The target was thiamine biosynthesis protein ThiS from Oceanospirillaceae.

Target sequence: MTLIINGKATTLDAQTLADALELLGYQSQQGRCVVALNQTIVPWVGASEQRLQDGDHIDVLGAITGG

Starting nanobody (VHH), numbered sequentially along the chain: QVQLQESGGGLVQAGGSLRLSCAASGNLPSGVPMGWYRQAPGKERELVASIGSYDRTIYADSVKGRFTISRDNAKNTVYLQMNSLKPEDTAVYYCAAADEPPPDGGGFFGGLFSYWGQGTQVTVSS

Modelled complex:
């Protein structure tokens, strides 16, 4: 399916947000990044339950935990 | 040396509105992600909204539809318009900025939020 990842159209074979994050290489950054689906922040613990649709927007940004 | 200064906090009745401003001074690179975090008493700091390259925005689910983040790049200032405020929005609000733009010039990923303001109190009474 085609997804808009950090503003760029990208073709991935992913069914859930967790699948997309793994294929994009973000799995090792759990707890260090914030992820949004269609401009809404989604907790990483819920990413495996979040199904994707063609044209969905995924944004990933770094975050400072504990501050 | 980058410094962030928040303003616009205060006491407001539930259902009311406030607009927070965060002015960046110093040598902040163009296009870096900026955002607003909040921390309520007894809770961890949470990201409320962020604005990235090309003004791409994201929001916490609890504020989406009520809060709007925007930016004036000419003034190096980011804003948070907070509408339909609830007592649960009571917190210290912190402005934050990354120290680098995203690697390919798009999206949000480009590093950690490295610069932080001192915070402004928002109190929403019922």
């Amino acid at each position: 399916m085609t997804l808009i990842i950090n503003g760029k159209a990208t073709t991935l074979d992913a069914q859930t947000l967790a699948d997309a994050l793994e294929l994009l290489g973000y799995q090792s950054q759990q707890g260090r990044c914030v992820v949004a689906l269609n401009q809404t922040i989604v907790p990483w613990v819920g990413a495996s339950e979040q199904r994707l649709q063609d044209g969905d927007h995924i944004d990933v940004l770094g975050a400072i935990t504990g501050g | 040396q980058v410094q962030l200064q928040e303003s616009g906090g205060g006491l407001v009745q539930a259902g009311g509105s406030l607009r927070l401003s965060c002015a960046a001074s110093g040598n902040l690179p163009s296009g870096v992600p900026m955002g607003w975090y909040r921390q309520a008493p007894g809770k961890e700091r949470e990201l409320v909204a962020s604005i990235g390259s090309y003004d791409r925005t994201i929001y916490a689910d609890s504020v989406k539809g009520r809060f709007t983040i925007s930016r004036d790049n000419a003034k190096n200032t980011v804003y948070l318009q907070m509408n339909s405020l609830k007592p649960e929005d009571t917190a210290v609000y912190y402005c934050a900025a990354a120290d680098e733009p995203p690697p390919d010039g798009g999206g949000f990923f480009g590093g950690l939020f490295s610069y932080w303001g001192q915070g402004t109190q928002v109190t929403v009474s019922s």

All structures and changes in binding below were computed, not measured.

## Candidate 1: position 108

With F to V at position 108 introduced, the binder's predicted affinity held steady. This CDR3 phenylalanine had lain against target D59 and L61, whereas the smaller valine met target Y26 and G62. Hydrogen bonds from binder R56 to target H57 and binder G107 to target N6 disappeared, with little apparent cost. The starting design remained the running best.

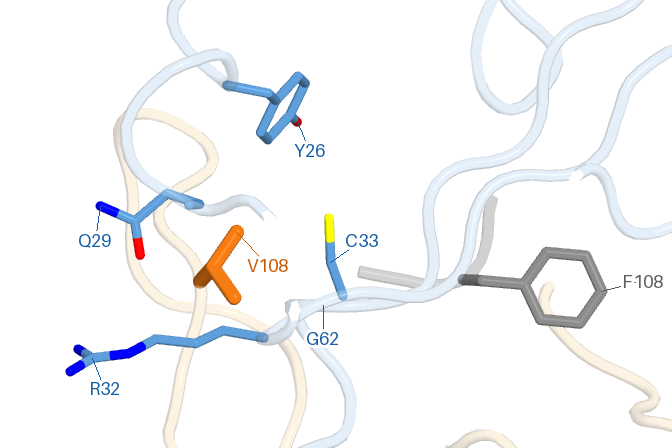
F to V at position 108 near target Y26 and G62, with the old binder laid onto the new pose, the old side chain gray, the new one orange and target residues blue. Each close-up shows one of several predicted models, with close polar atoms joined by dashes; the discussion ignores those that don't recur across predictions.

## Candidate 2: positions 56 and 113

R to F at position 56 and F to V at position 113 were predicted to reduce binding. In CDR2, R56 had hydrogen-bonded to target H57 and formed a salt bridge with D59, while F113 in CDR3 had rested on target L61. Phenylalanine lacks arginine's polar groups and valine has less reach than a ring, but no reliable pose emerged to show which mattered. Neither replacement was kept.

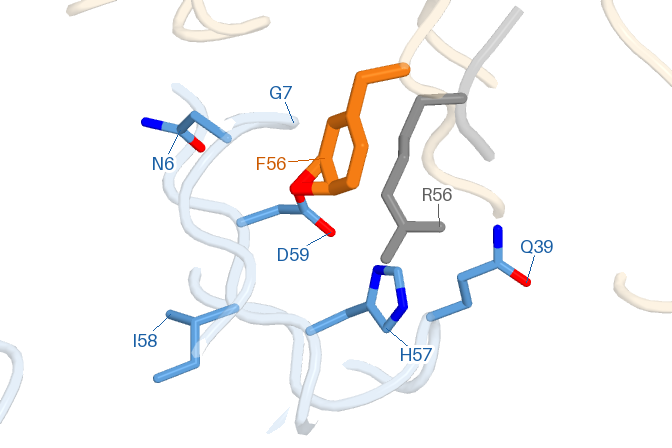
R to F at position 56, with target Q39, H57 and D59.

## Candidate 3: positions 104 and 109

The candidate with D to W at position 104 and F to V at position 109 looked, in the prediction, like a worse binder than the running best. Within CDR3, D104 had only grazed target K8, but F109 had nestled against target Y26, V60 and L61 and paired its backbone with V60. Losing that ring was a plausible cause, though the pose was too uncertain to tell. Both were dropped.

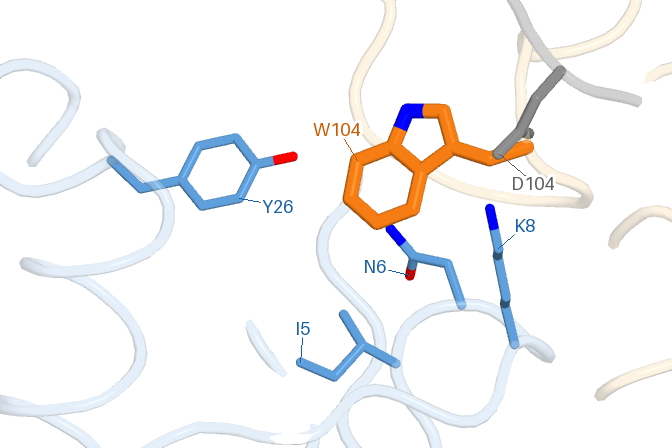
D to W at position 104, with target N6, K8 and Y26.

## Candidate 4: positions 56 and 57

R to W at position 56 with T to P at position 57: a better predicted binder. Tryptophan gave up the salt bridge but still hydrogen-bonded to target D59, and lay against target Q39 and H57. Its indole offers both a broad face and an NH donor, which probably suited this polar patch. Proline lost threonine's side-chain hydrogen bond to target Q39, kept the backbone one, and may have stiffened CDR2. The pair was carried forward, with neither individually credited.

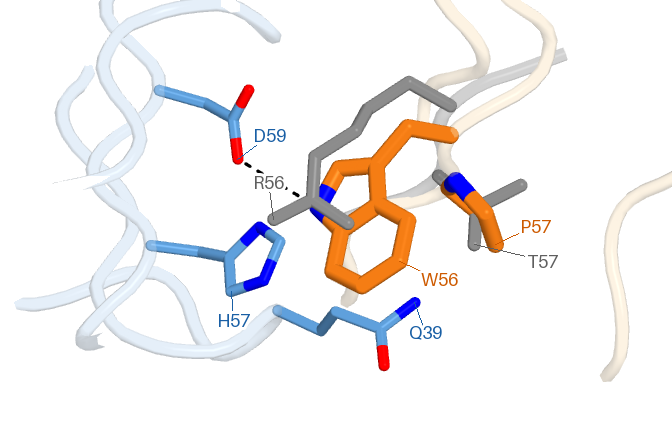
R to W at position 56 and T to P at position 57, with target Q39, H57 and D59.

## Candidate 5: positions 108 and 112

With F to Y at position 108 and L to F at position 112 introduced, computed affinity stayed about level. Tyrosine kept the old contact with target L61 and added D59, while the ring at 112 extended leucine's contact from target G62 to A63. The extra surface brought no evident benefit, and the running best stood.

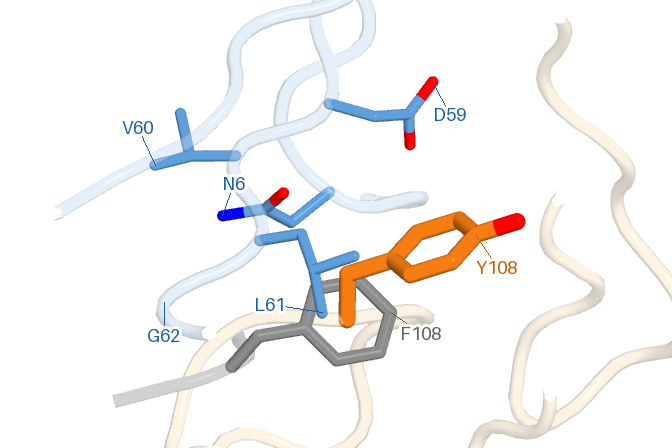
F to Y at position 108, with target D59 and L61.

## Candidate 6: positions 54 and 112

Y to N at position 54 and L to Y at position 112 were predicted to leave binding much as it was. Y54 in CDR2 had leaned on target N6 and G7 and hydrogen-bonded to the G7 backbone and D59; asparagine merely brushed G7. Tyrosine at 112 met target G62, as leucine had. Either the Y54 contacts were dispensable or the replacements offset each other. Neither was retained.

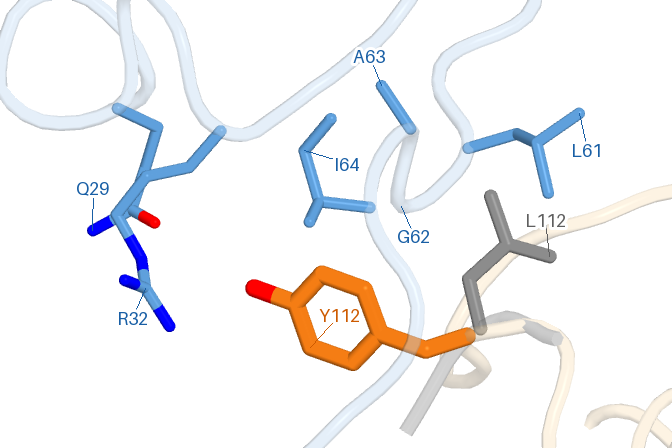
L to Y at position 112, with target R32, G62 and A63.

## Candidate 7: positions 52, 106, 110 and 112

The candidate combining G to L at position 52, G to P at position 106, G to Y at position 110 and L to F at position 112 looked like a better binder than the running best in the model. The glycines at 52 (CDR2) and 110 (CDR3) had made no lasting target contact. L52 now reached target D59 and L61, while Y110 lay against target N6, V60 and L61 and paired its backbone with V60 and G62. F112 covered target G62 and A63. P106 lost glycine's faint touch on target N6 but may have restrained the loop.

Binder P33 also gained target L61, while binder I58 and W116 lost target D59 and I64, respectively. Fuller burial of the target's strand around L61 plausibly explained the gain, though no single replacement could claim it. All four were carried forward.

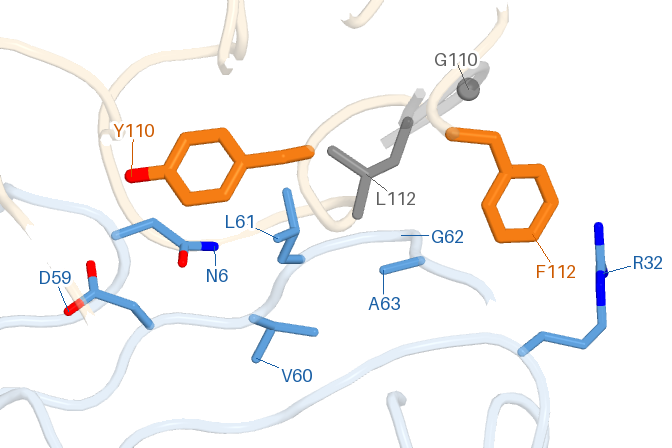
G to Y at position 110 and L to F at position 112, with target N6 and D59 through A63 and the old binder laid onto the new pose.

## Candidate 8: positions 52 and 113

L to F at position 52 with F to I at position 113: a worse predicted binder. F52 met target D59 and L61 just as leucine had, but I113 left target L61 and only skimmed G62 and I64. Binder Y110 also lost its backbone bond to target G62. As in candidate 2, a smaller residue at 113 accompanied a decline, although crowding at 52 was also possible. Both were discarded.

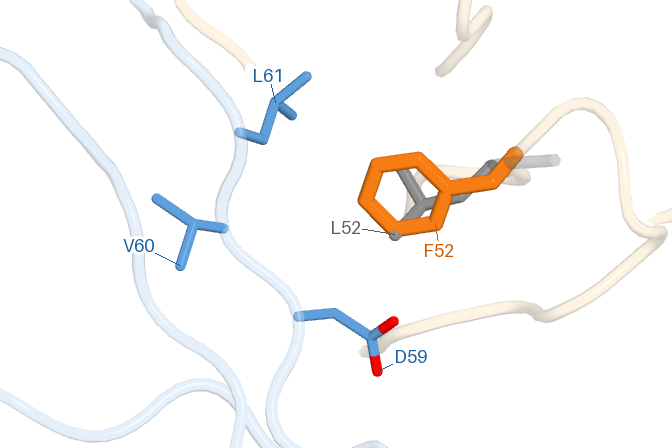
L to F at position 52, with target D59, V60 and L61.

## Candidate 9: positions 33, 59, 109 and 112

With P to R at position 33, Y to M at position 59, F to Y at position 109 and F to H at position 112 introduced, predicted affinity fell sharply. R33 in CDR1 kept target L61 and added a hydrogen bond to N6 and a salt bridge with D59. However, M59 in CDR2 lost tyrosine's backbone pairing with target Q39 and I41. Y109 gave up packing against target Y26, Q29, C33, V60 and G62 for contact with N6 and a backbone bond to Y26. H112 largely withdrew from target G62 and A63. The new polar contacts apparently could not offset such widespread losses, and nothing was kept.

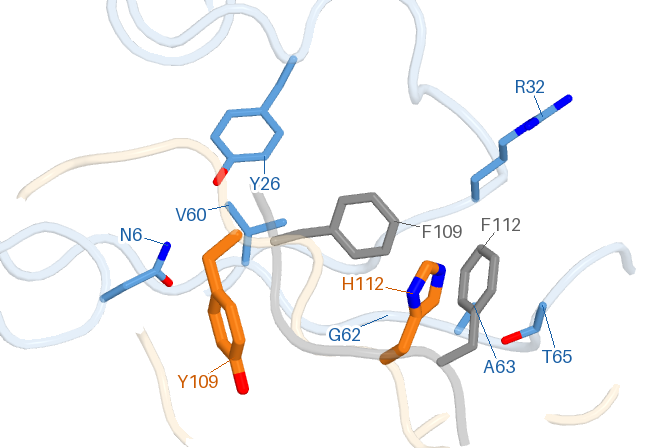
F to Y at position 109 and F to H at position 112, with target N6, Y26, G62 and A63.

## Candidate 10: position 53

S to P at position 53 was predicted to enhance binding. Neither residue at this CDR2 position made steady contact with the target. Elsewhere, binder D104 gained a salt bridge with target K8, and binder F109 lost target Y26. Proline may have held the loop in a favorable shape, but the contacts offered no direct explanation. This became the running best.

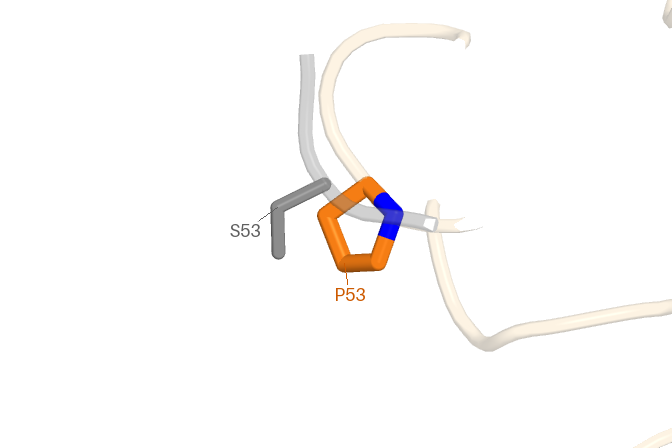
S to P at position 53, with no target residue close enough to be drawn.

## Candidate 11: position 108

The candidate with F to L at position 108 was modelled as a worse binder than the running best. By now F108 rested against target N6 and made backbone hydrogen bonds to N6 and Y26. Leucine kept those bonds but lost the packing, and the salt bridge from binder D104 to target K8 vanished. Since valine had been tolerated in candidate 1, the ring seemed to matter only in CDR3's newer arrangement. F108 stayed.

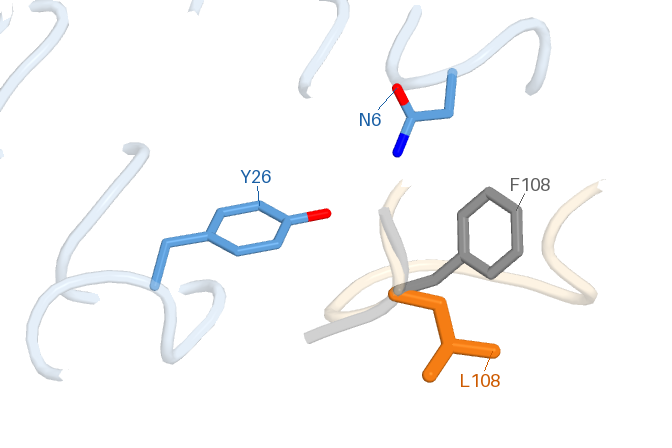
F to L at position 108, with target N6 and Y26.

## Candidate 12: position 50

S to V at position 50: a worse predicted binder. This CDR2 serine had scarcely reached target L61. Valine made full contact, but binder P33 and F113 both lost theirs with L61. The branched side chain probably intruded on an already well-filled site, so serine was retained.

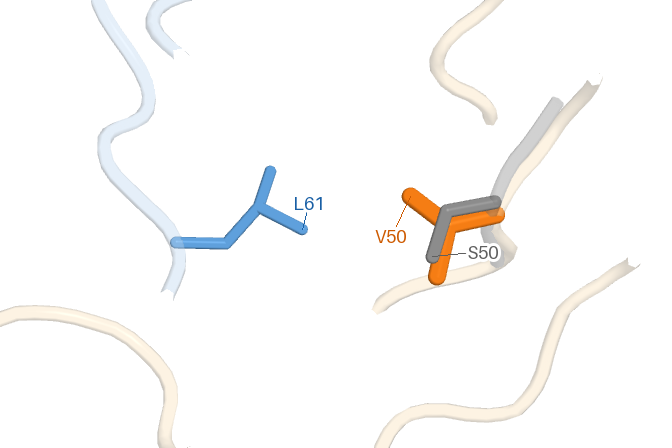
S to V at position 50, with target L61.

## Candidate 13: positions 57 and 110

With P to N at position 57 and Y to L at position 110 introduced, computed affinity fell. N57 preserved the backbone bond to target Q39. L110 still touched target N6 and L61 and paired with V60, but lost the D59 contact, the hydrogen bond to the N6 backbone and the pairing with G62. Binder F108 also lost its packing against target N6. The visible losses pointed to 110, though greater flexibility at 57 could have contributed. Neither was adopted.

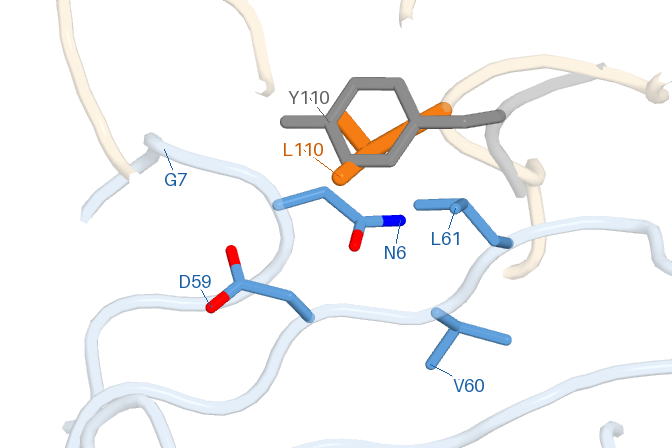
Y to L at position 110, with target N6, D59, V60 and L61.

## Candidate 14: positions 52, 57, 104 and 110

L to G at position 52, P to T at position 57, D to N at position 104 and Y to A at position 110 were predicted to reduce binding greatly. They removed two side chains covering target D59 and L61, the proline beside target Q39, and the charge that paired with target K8. No trustworthy pose was obtained, so the loss could not be apportioned. All were rejected.

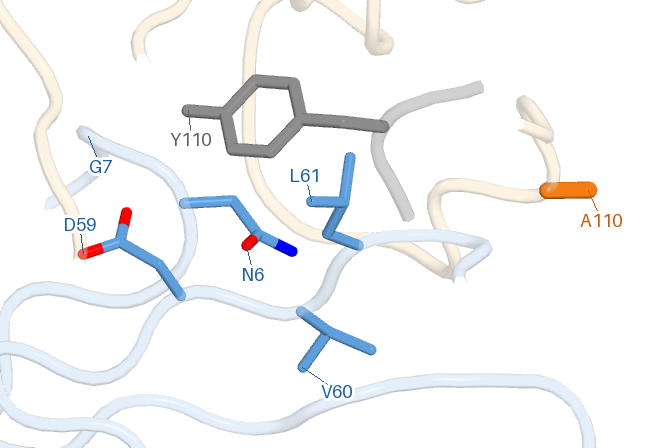
Y to A at position 110, with target N6, D59 and L61 and the variant laid onto the earlier design's pose.

## Candidate 15: position 111

The candidate with G to L at position 111 looked, by prediction, like a far worse binder than the running best. This CDR3 glycine had paired its backbone with target G62. Leucine lost that bond and lay against target L61 instead. Binder P33 left target L61, and binder F108 lost its contacts with target N6. Close backbone pairing probably depended on glycine's small size or conformational freedom, and G111 was kept.

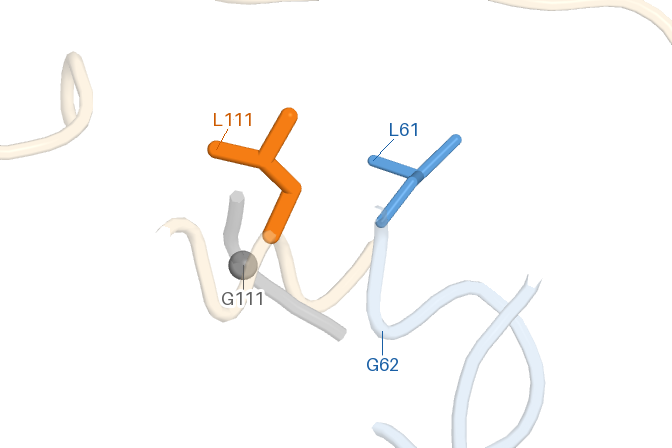
G to L at position 111, with target L61 and G62.

## Candidate 16: position 110

Y to V at position 110: a far worse predicted binder. Valine held none of tyrosine's contacts with target N6, D59, V60, L61 or G62, and the salt bridge from binder D104 to target K8 was lost too. This lone replacement showed how heavily the modelled interface relied on Y110. Together with the leucine and alanine candidates, it suggested that aliphatic residues could not match tyrosine's reach, flat ring and hydroxyl. Y110 stayed.

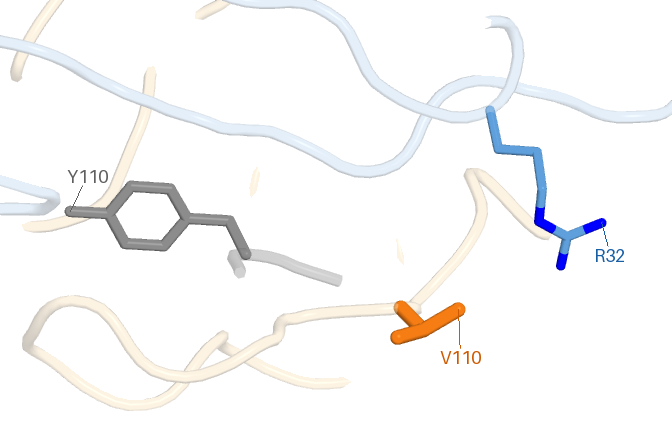
Y to V at position 110, with target R32 and the old binder laid onto the new pose.

## Final design and the target's preferences

The overall best was candidate 10, carrying L52, P53, W56, P57, P106, Y110 and F112. It was predicted to bind far better than the starting design, with moderate confidence in the interface.

Final sequence: QVQLQESGGGLVQAGGSLRLSCAASGNLPSGVPMGWYRQAPGKERELVASILPYDWPIYADSVKGRFTISRDNAKNTVYLQMNSLKPEDTAVYYCAAADEPPPDGPGFFYGFFSYWGQGTQVTVSS

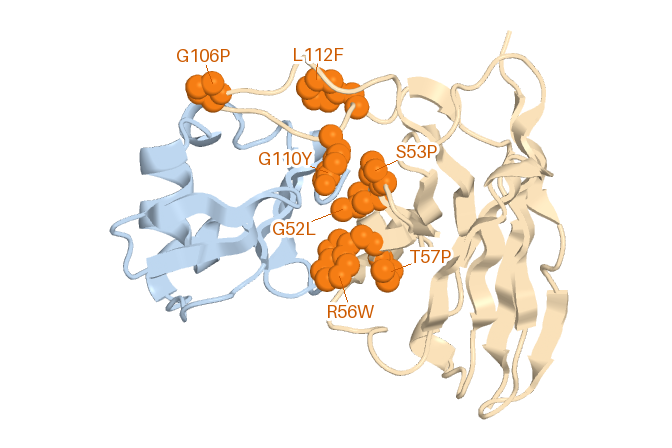
The whole final complex, with the target pale blue, the binder pale orange and side chains that differ from the start as orange spheres.

The predictions favored a binder that covered the target's D59 to G62 strand while pairing with its backbone. Binder Y110 and G111 had the clearest individual support: a large, hydrogen-bonding aromatic followed by a residue with no side chain. Binder P33, L52 and F113 completed the nonpolar cover over target L61. In CDR3, F108 suited target N6, F109 and F112 flanked target G62, and acidic D104 complemented target K8.

Along the target's N38 to I41 loop, the favored design kept the backbone pairing of binder Y59, hydrophobic packing from L47 and I58, and hydrogen bonds from K64. In CDR2, the predictions preferred proline at 53 and the combination of W56 and P57, with the indole hydrogen-bonding to target D59.

They disfavored added bulk at binder positions 50 and 111, aliphatic residues at 110 and, in the final loop arrangement, leucine at 108. Replacing F109 or F113 also accompanied weaker predicted binding, though only ever alongside other replacements. New contacts, even salt bridges, did not help when the existing packing and backbone pairing gave way.